The surface this nanobody was modelled against combined a helical face with the adjoining edge of a β-sheet, mixing hydrophobic side chains, charged groups and exposed backbone. It belonged to an ABM domain-containing protein from Sphingomonadales.

Target sequence: MAFSFLSRFRIKGECEDEFLALAREMEVLAQQEPGTLHYKFFRLAEPGMFAVHESFVDQQADEAHMAYAHNRPLIARIVDCMDGAYERELLFDLEPHPKG

Starting nanobody: QVQLQESGGGLVQAGGSLRLSCAASGNVFGLYLMGWYRQAPGKERELVASITLGNRANYADSVKGRFTISRDNAKNTVYLQMNSLKPEDTAVYYCAALSFRGLRGGGFDLSNAGYWGQGTQVTVSS

Folding the sequences together gives this model.
């Protein structure tokens, strides 16, 4: 079963342009990561609120994503752009994976 | 799966300095926030300082200008340089860390830390 979650967070107004550039770069890099199934940022309806949907083949693939040297500086800057609230919700398929 | 080990505590006279260290081991790549809390006898645990993976620091008002937090990401170690120590700084100092993936709710705030060290005693004599 994939290891998937949706994270929702606020971005500081002064950081929004930087955040958008970092998010686009992260999406491009994620396409090259073997264990990363989906990785996409979204703007939410409330101004300053954003989300990222992340899906990995398993938890180890998520750990590898975080460990890649090219990702670590980008993740650090994105986290620094965040302003307060951060919520994460695990996502599960509506039906069991085939055979489960 | 993350262990935190503090060192550097001890006894020092008022006006003196100490440097605390906290080394993280295990699955450290997800540790986005690290920092210190302290707890004096009869008081609630309070945040002292925190630092992000990107080296952005935050301090309690009571320590601003006297304490400096820093982070060595290659060693997964956070440091607290404590200068101009006062008797009021006497406490057990706890290292804390927040993993991005261990967070189920709340904000990127060290109060949501999922990992804690055992504490190191700092005693400032007058």

All structures and binding effects here were model predictions, and none was an experimental finding. Residues are numbered sequentially along each chain, without an antibody scheme. Substitutions were always in the binder, and each variant was compared with the reference, the best design up to that point.

The first variant put G107P+F108Q into CDR3. The starting design could not be placed reliably on the target, so neither old residue had assignable contacts. The takeaway was that predicted binding deteriorated. The variant had no dependable pose either, leaving no structural explanation, and the start remained the reference.

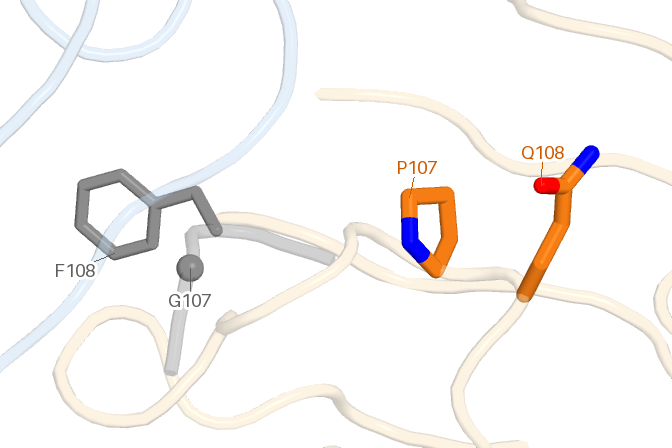
G107P+F108Q, with the old binder laid onto the new pose and no target residue near enough to draw; close-ups show old side chains gray, new ones orange and target residues blue. Here and below, any dashes link polar atoms that lie close in one sampled model; some don't hold up in repeat predictions, and the text doesn't count them.

F29Y+F100Y+L103H+G107P changed CDR1 and CDR3 of the same unplaced start. This variant gained predicted affinity and became the reference. A defined pose emerged: Y29 lay against target M66, A67 and R72, Y100 against M66 and I75, and H103 grazed Y86, while P107 made no lasting contact. The tyrosines plausibly covered the hydrophobic patch around M66, though no substitution could be credited alone.

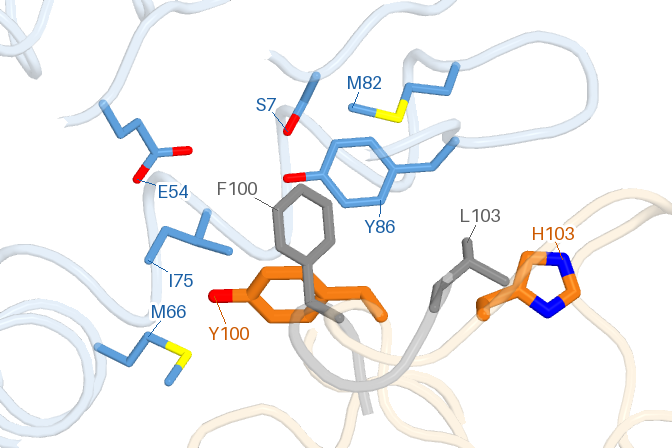
F100Y and L103H beside target S7, E54, M66, I75, M82 and Y86.

L53I+R104F altered a CDR2 leucine resting on target A76 and a CDR3 arginine with no stable partner. Swapping in the pair left a much weaker predicted binder, whose position became uncertain. Isoleucine branches closer to the backbone and may have fitted the helix poorly, but the lost charge at 104 could also have mattered.

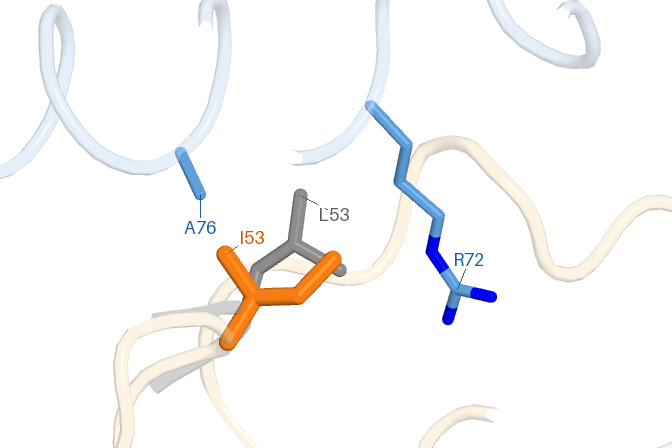
L53I beside target R72 and A76.

G54T+G106N replaced two glycines, the first only brushing target A76 and D80, the second G84 and A85. As a result, predicted affinity increased greatly, and both were carried forward. T54 sat against A76 and D80 and hydrogen-bonded to the aspartate, while N106 settled onto G84 and A85. Binder G102 and H103 gained backbone hydrogen bonds to target Y86 and R88, although F108 left V79 and Y86. Small polar side chains had probably filled gaps and steadied the loops.

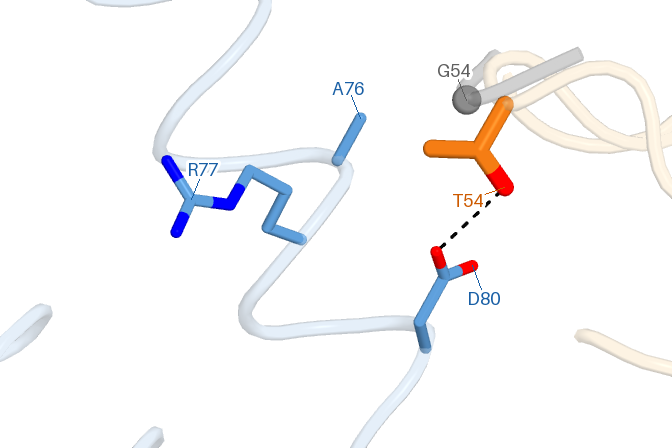
G54T beside target A76, R77 and D80.

Next came G102I+N106W, where the glycine's backbone had bonded to target Y86 and the asparagine had covered G84 and A85. The upshot was poorer predicted binding. I102 touched Y86 without the hydrogen bond, W106 lay across M82, D83 and G84, and binder F108 displaced P107 from V79 and Y86. The added bulk seemed to have pushed CDR3 out of its seat.

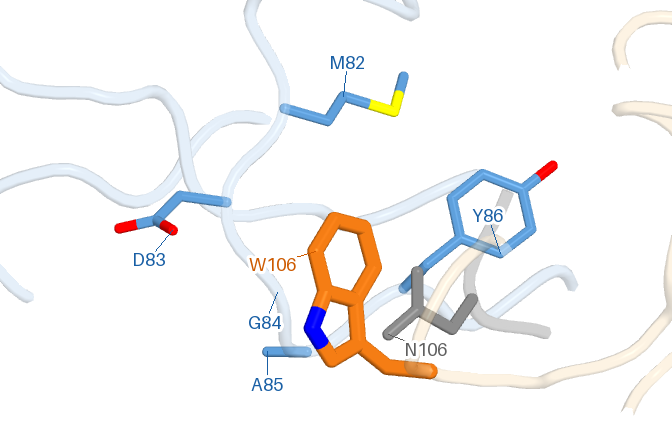
N106W beside target M82, D83, G84, A85 and Y86.

Y32L+T52R+L53F+Y100L touched all three loops. Y32 had covered target A76 and V79 and hydrogen-bonded to D80, T52 had skimmed D80, and L53 had met R72 and A76. Y100 had contacted M66, I75 and V79, with a backbone bond to Y86. The variant lost predicted affinity. F53 kept the same partners and R52 formed a salt bridge with D80, though close to the positive target K12. However, L32 could not bond to D80, L100 left M66 and I75, and binder R101 lost target F5, E54 and M66. Those losses probably outweighed the new bridge.

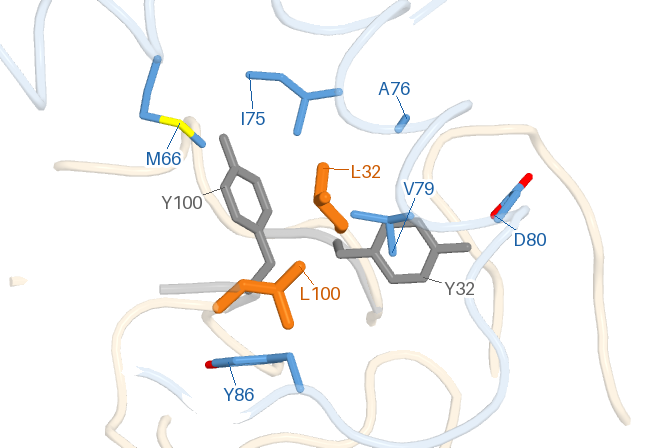
Y100L and Y32L beside target M66, I75, A76, V79, D80 and Y86.

In V28L+R101I, the valine had only grazed target R72. The arginine had lain on target F5 and M66, formed salt bridges with E54 and D62, and bonded through its backbone to R88. These substitutions made for a far weaker predicted binder with no reliable placement. Removing a long, positive side chain from an acidic site was the likelier cause, although V28L was not tested separately.

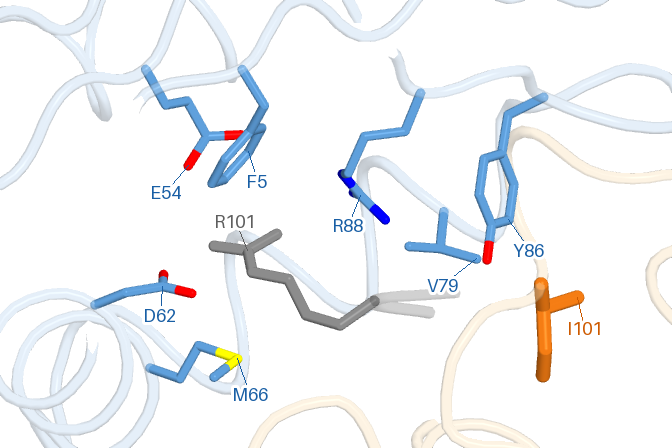
R101I laid onto the earlier pose, beside target F5, E54, D62, M66, V79, Y86 and R88.

L53Y+R101K revisited that arginine, along with the leucine on target R72 and A76. With this pair, predicted affinity roughly held, and the reference stayed. Y53 kept both partners, and K101 retained D62 and M66 but not F5, E54 or R88. Positive charge apparently preserved much of what position 101 supplied, though the tyrosine might have masked a cost.

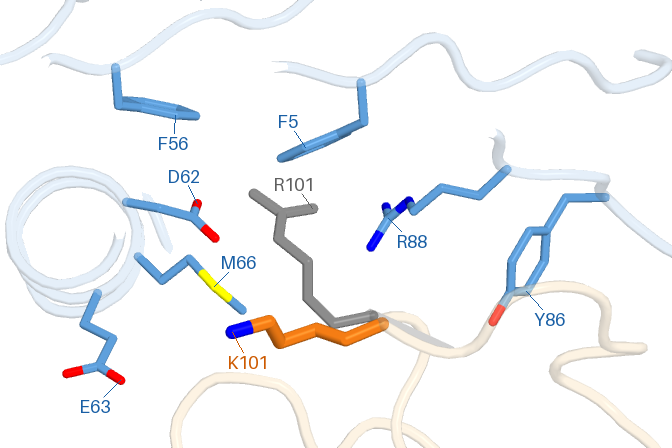
R101K beside target F5, F56, D62, E63, M66, Y86 and R88.

Y32R+L53F exchanged the tyrosine on target A76, V79 and D80, and again the leucine on R72 and A76. The takeaway was a severe deterioration in predicted binding. No trustworthy pose remained to inspect. Arginine might in principle pair with D80, but it was probably a poor replacement for a ring lying on alanine and valine.

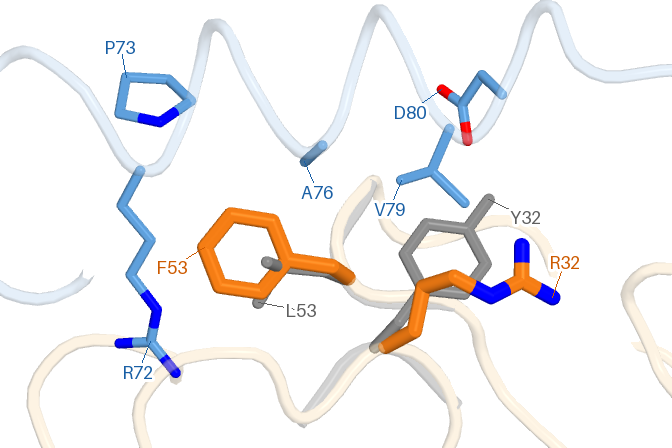
Y32R+L53F laid onto the earlier pose, beside target R72, P73, A76, V79 and D80.

Y29F+R104Y removed the hydroxyl from the ring on target M66, A67 and R72, and replaced an arginine that by now formed a salt bridge with E87. The variant lost a great deal of predicted affinity. F29 kept the same neighbours, while Y104 touched A85 and E87 without the charge pairing. That was the visible loss, but a role for the hydroxyl could not be excluded.

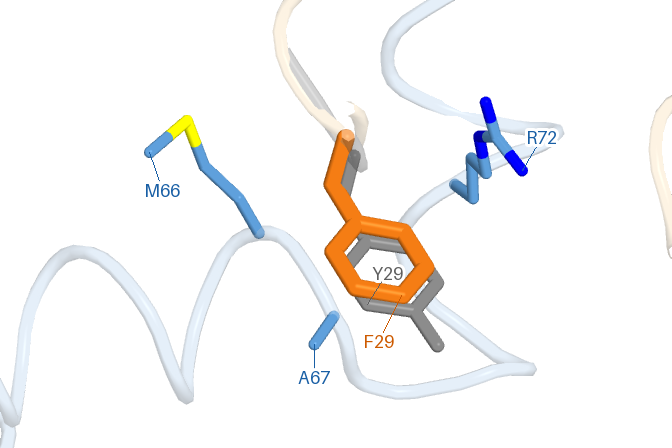
Y29F beside target M66, A67 and R72.

G30N+L53I changed a CDR1 glycine at the fringe of target M66 and the leucine on R72 and A76. Swapping these in gave a much weaker predicted binder. N30 still only brushed M66, and I53 lost R72 and scarcely reached A76. Binder framework N76 lost its hydrogen bond to R72, and R104 its bridge to E87. Both isoleucine variants had now fared badly, suggesting that β-branching did not suit position 53.

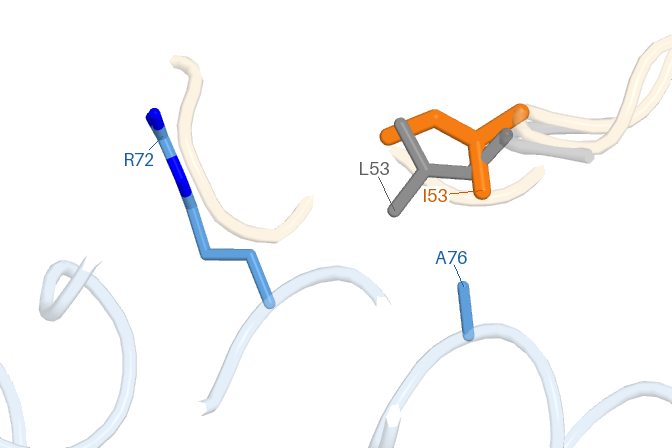
L53I beside target R72 and A76.

In T54R+F108Q, the threonine had contacted target A76 and bonded to D80, and the phenylalanine had rested on D80 and M82. Predicted affinity decreased sharply as a result. R54 bridged to D80 but pressed against the similarly charged target R77, Q108 merely skimmed V79 and D80, and binder R104 again lost its salt bridge. Repulsion and lost hydrophobic cover were both plausible causes.

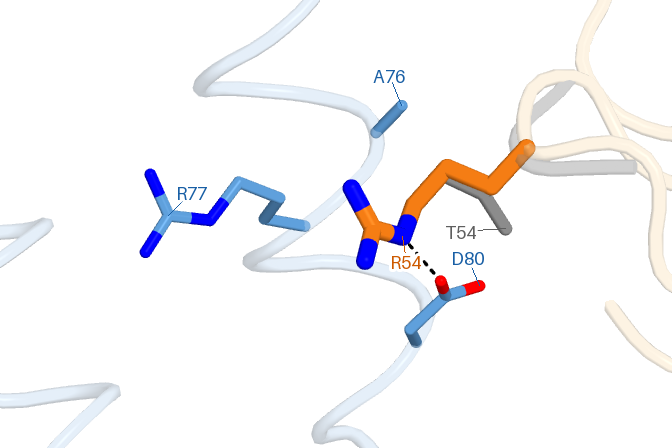
T54R beside target A76, R77 and D80.

G30S+L53Y returned to the glycine near target M66 and the leucine on R72 and A76. Here predicted binding improved, and the variant became the reference. S30 made firmer contact with M66 and Y53 kept both partners, while binder Y100 gave up V79. Since L53Y had been neutral alongside R101K, either the serine supplied the gain or the lysine had hidden a benefit of the tyrosine.

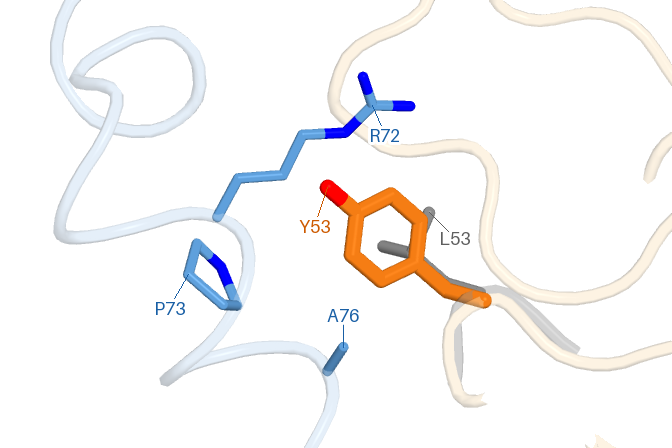
L53Y beside target R72, P73 and A76.

Y53D+Y100L replaced two tyrosines, one on target R72 and A76, the other on M66 and I75 with a backbone bond to Y86. The variant lost much of its predicted affinity. D53 gained a salt bridge to R72 and L100 kept the backbone bond, but the leucine shifted to V79, abandoning M66 and I75 as it had before. Binder V28, S30 and P107 also lost contacts. A charge pair apparently could not make up for two aromatic rings.

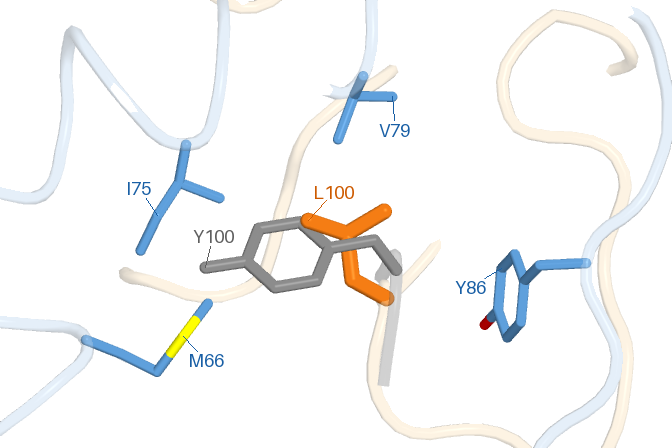
Y100L beside target M66, I75, V79 and Y86.

V28D+R56Y altered a valine whose backbone now bonded to target R72 and an arginine lying near the positive target K12. The exchange left a far weaker predicted binder. Neither new residue held a contact, and framework N76 also lost its bond to R72. Disturbing the groups around R72 may have cost more than relieving the repulsion returned.

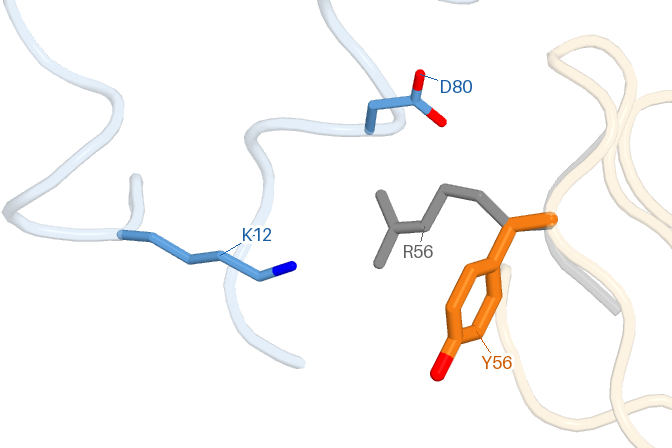
R56Y beside target K12 and D80.

Y32R+G105I changed the tyrosine on target A76, V79 and D80 and a glycine paired backbone to backbone with Y86. Predicted affinity fell steeply. I105 kept that pairing and added contact with Y86, but R32 made only glancing contacts and no bond to D80. Binder S30, Y100 and R101 lost M66, I75 and F5 respectively, which suggested that the missing ring had unsettled its neighbours.

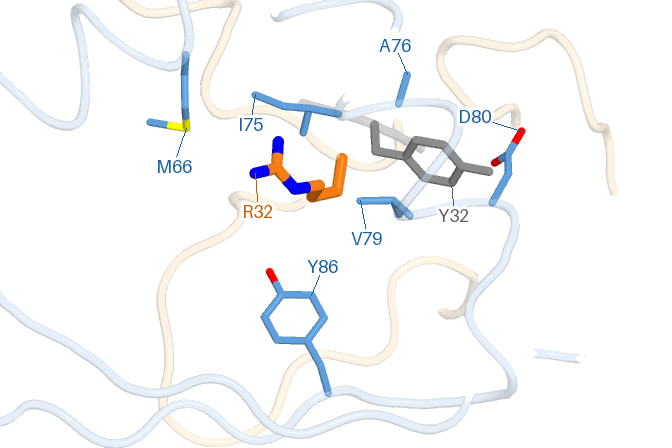
Y32R beside target M66, I75, A76, V79, D80 and Y86.

Y32Q+F108L replaced the same tyrosine and the phenylalanine on target D80 and M82. The takeaway was a large deterioration in predicted binding. Q32 still met A76 and V79 but made no hydrogen bond to D80, and L108 only brushed V79, D80 and M82. Neither smaller side chain seemed able to cover this end of the helix as the rings had.

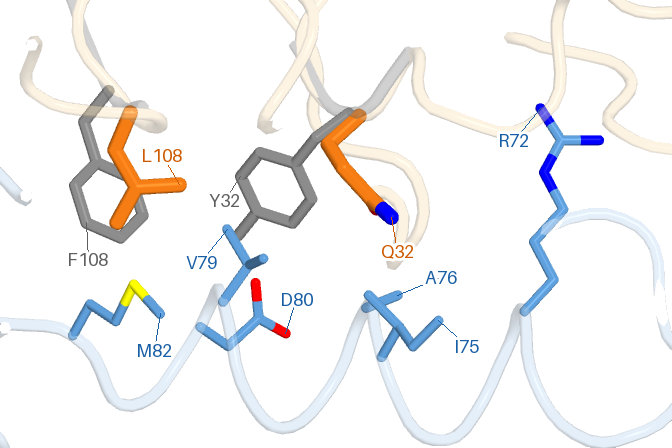
Y32Q+F108L beside target R72, I75, A76, V79, D80 and M82.

The best design overall was therefore the G30S+L53Y variant, carrying F29Y+G30S+L53Y+G54T+F100Y+L103H+G106N+G107P relative to the start. Its predicted binding was far better than the start's, and its interface was modelled with confidence.

Final nanobody: QVQLQESGGGLVQAGGSLRLSCAASGNVYSLYLMGWYRQAPGKERELVASITYTNRANYADSVKGRFTISRDNAKNTVYLQMNSLKPEDTAVYYCAALSYRGHRGNPFDLSNAGYWGQGTQVTVSS

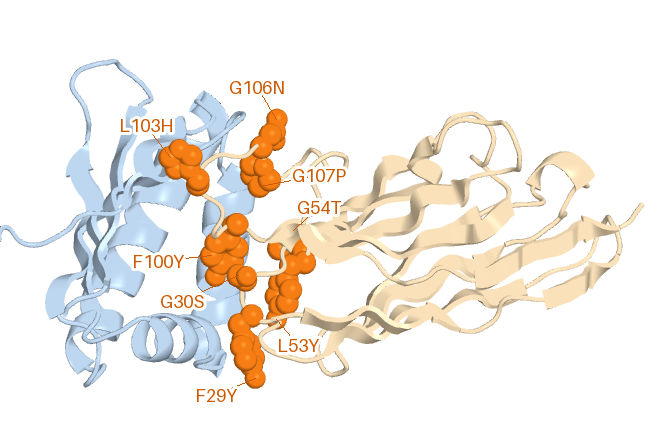
The final complex, with the target pale blue, the binder pale orange and side chains that differ from the start as orange spheres.

Since substitutions always came in groups, preferences at single positions remained inferences. The predictions favored aromatic cover of the target's helical face: binder Y29 and Y100 around M66, Y53 on R72 and A76, F108 by M82, and Y32 on A76 and V79. Target D80 was best served by hydroxyls, from Y32 and T54. The acidic site at target E54 and D62 called for a long positive side chain at binder 101, and arginine was favored at 104, beside E87. Along the sheet edge, the predictions favored backbone hydrogen bonds from CDR3 to Y86 and R88, with glycine kept at 102 and 105, and modest side chains at 30 and 106.

They disfavored replacing the tyrosines at 32 and 100, isoleucine at 53, bulk at 102 and 106, and disturbing the hydrogen bonds to target R72. New salt bridges never rescued a variant that also gave up an aromatic ring, and arginines reaching for D80 ended up beside the target's own positive K12 or R77.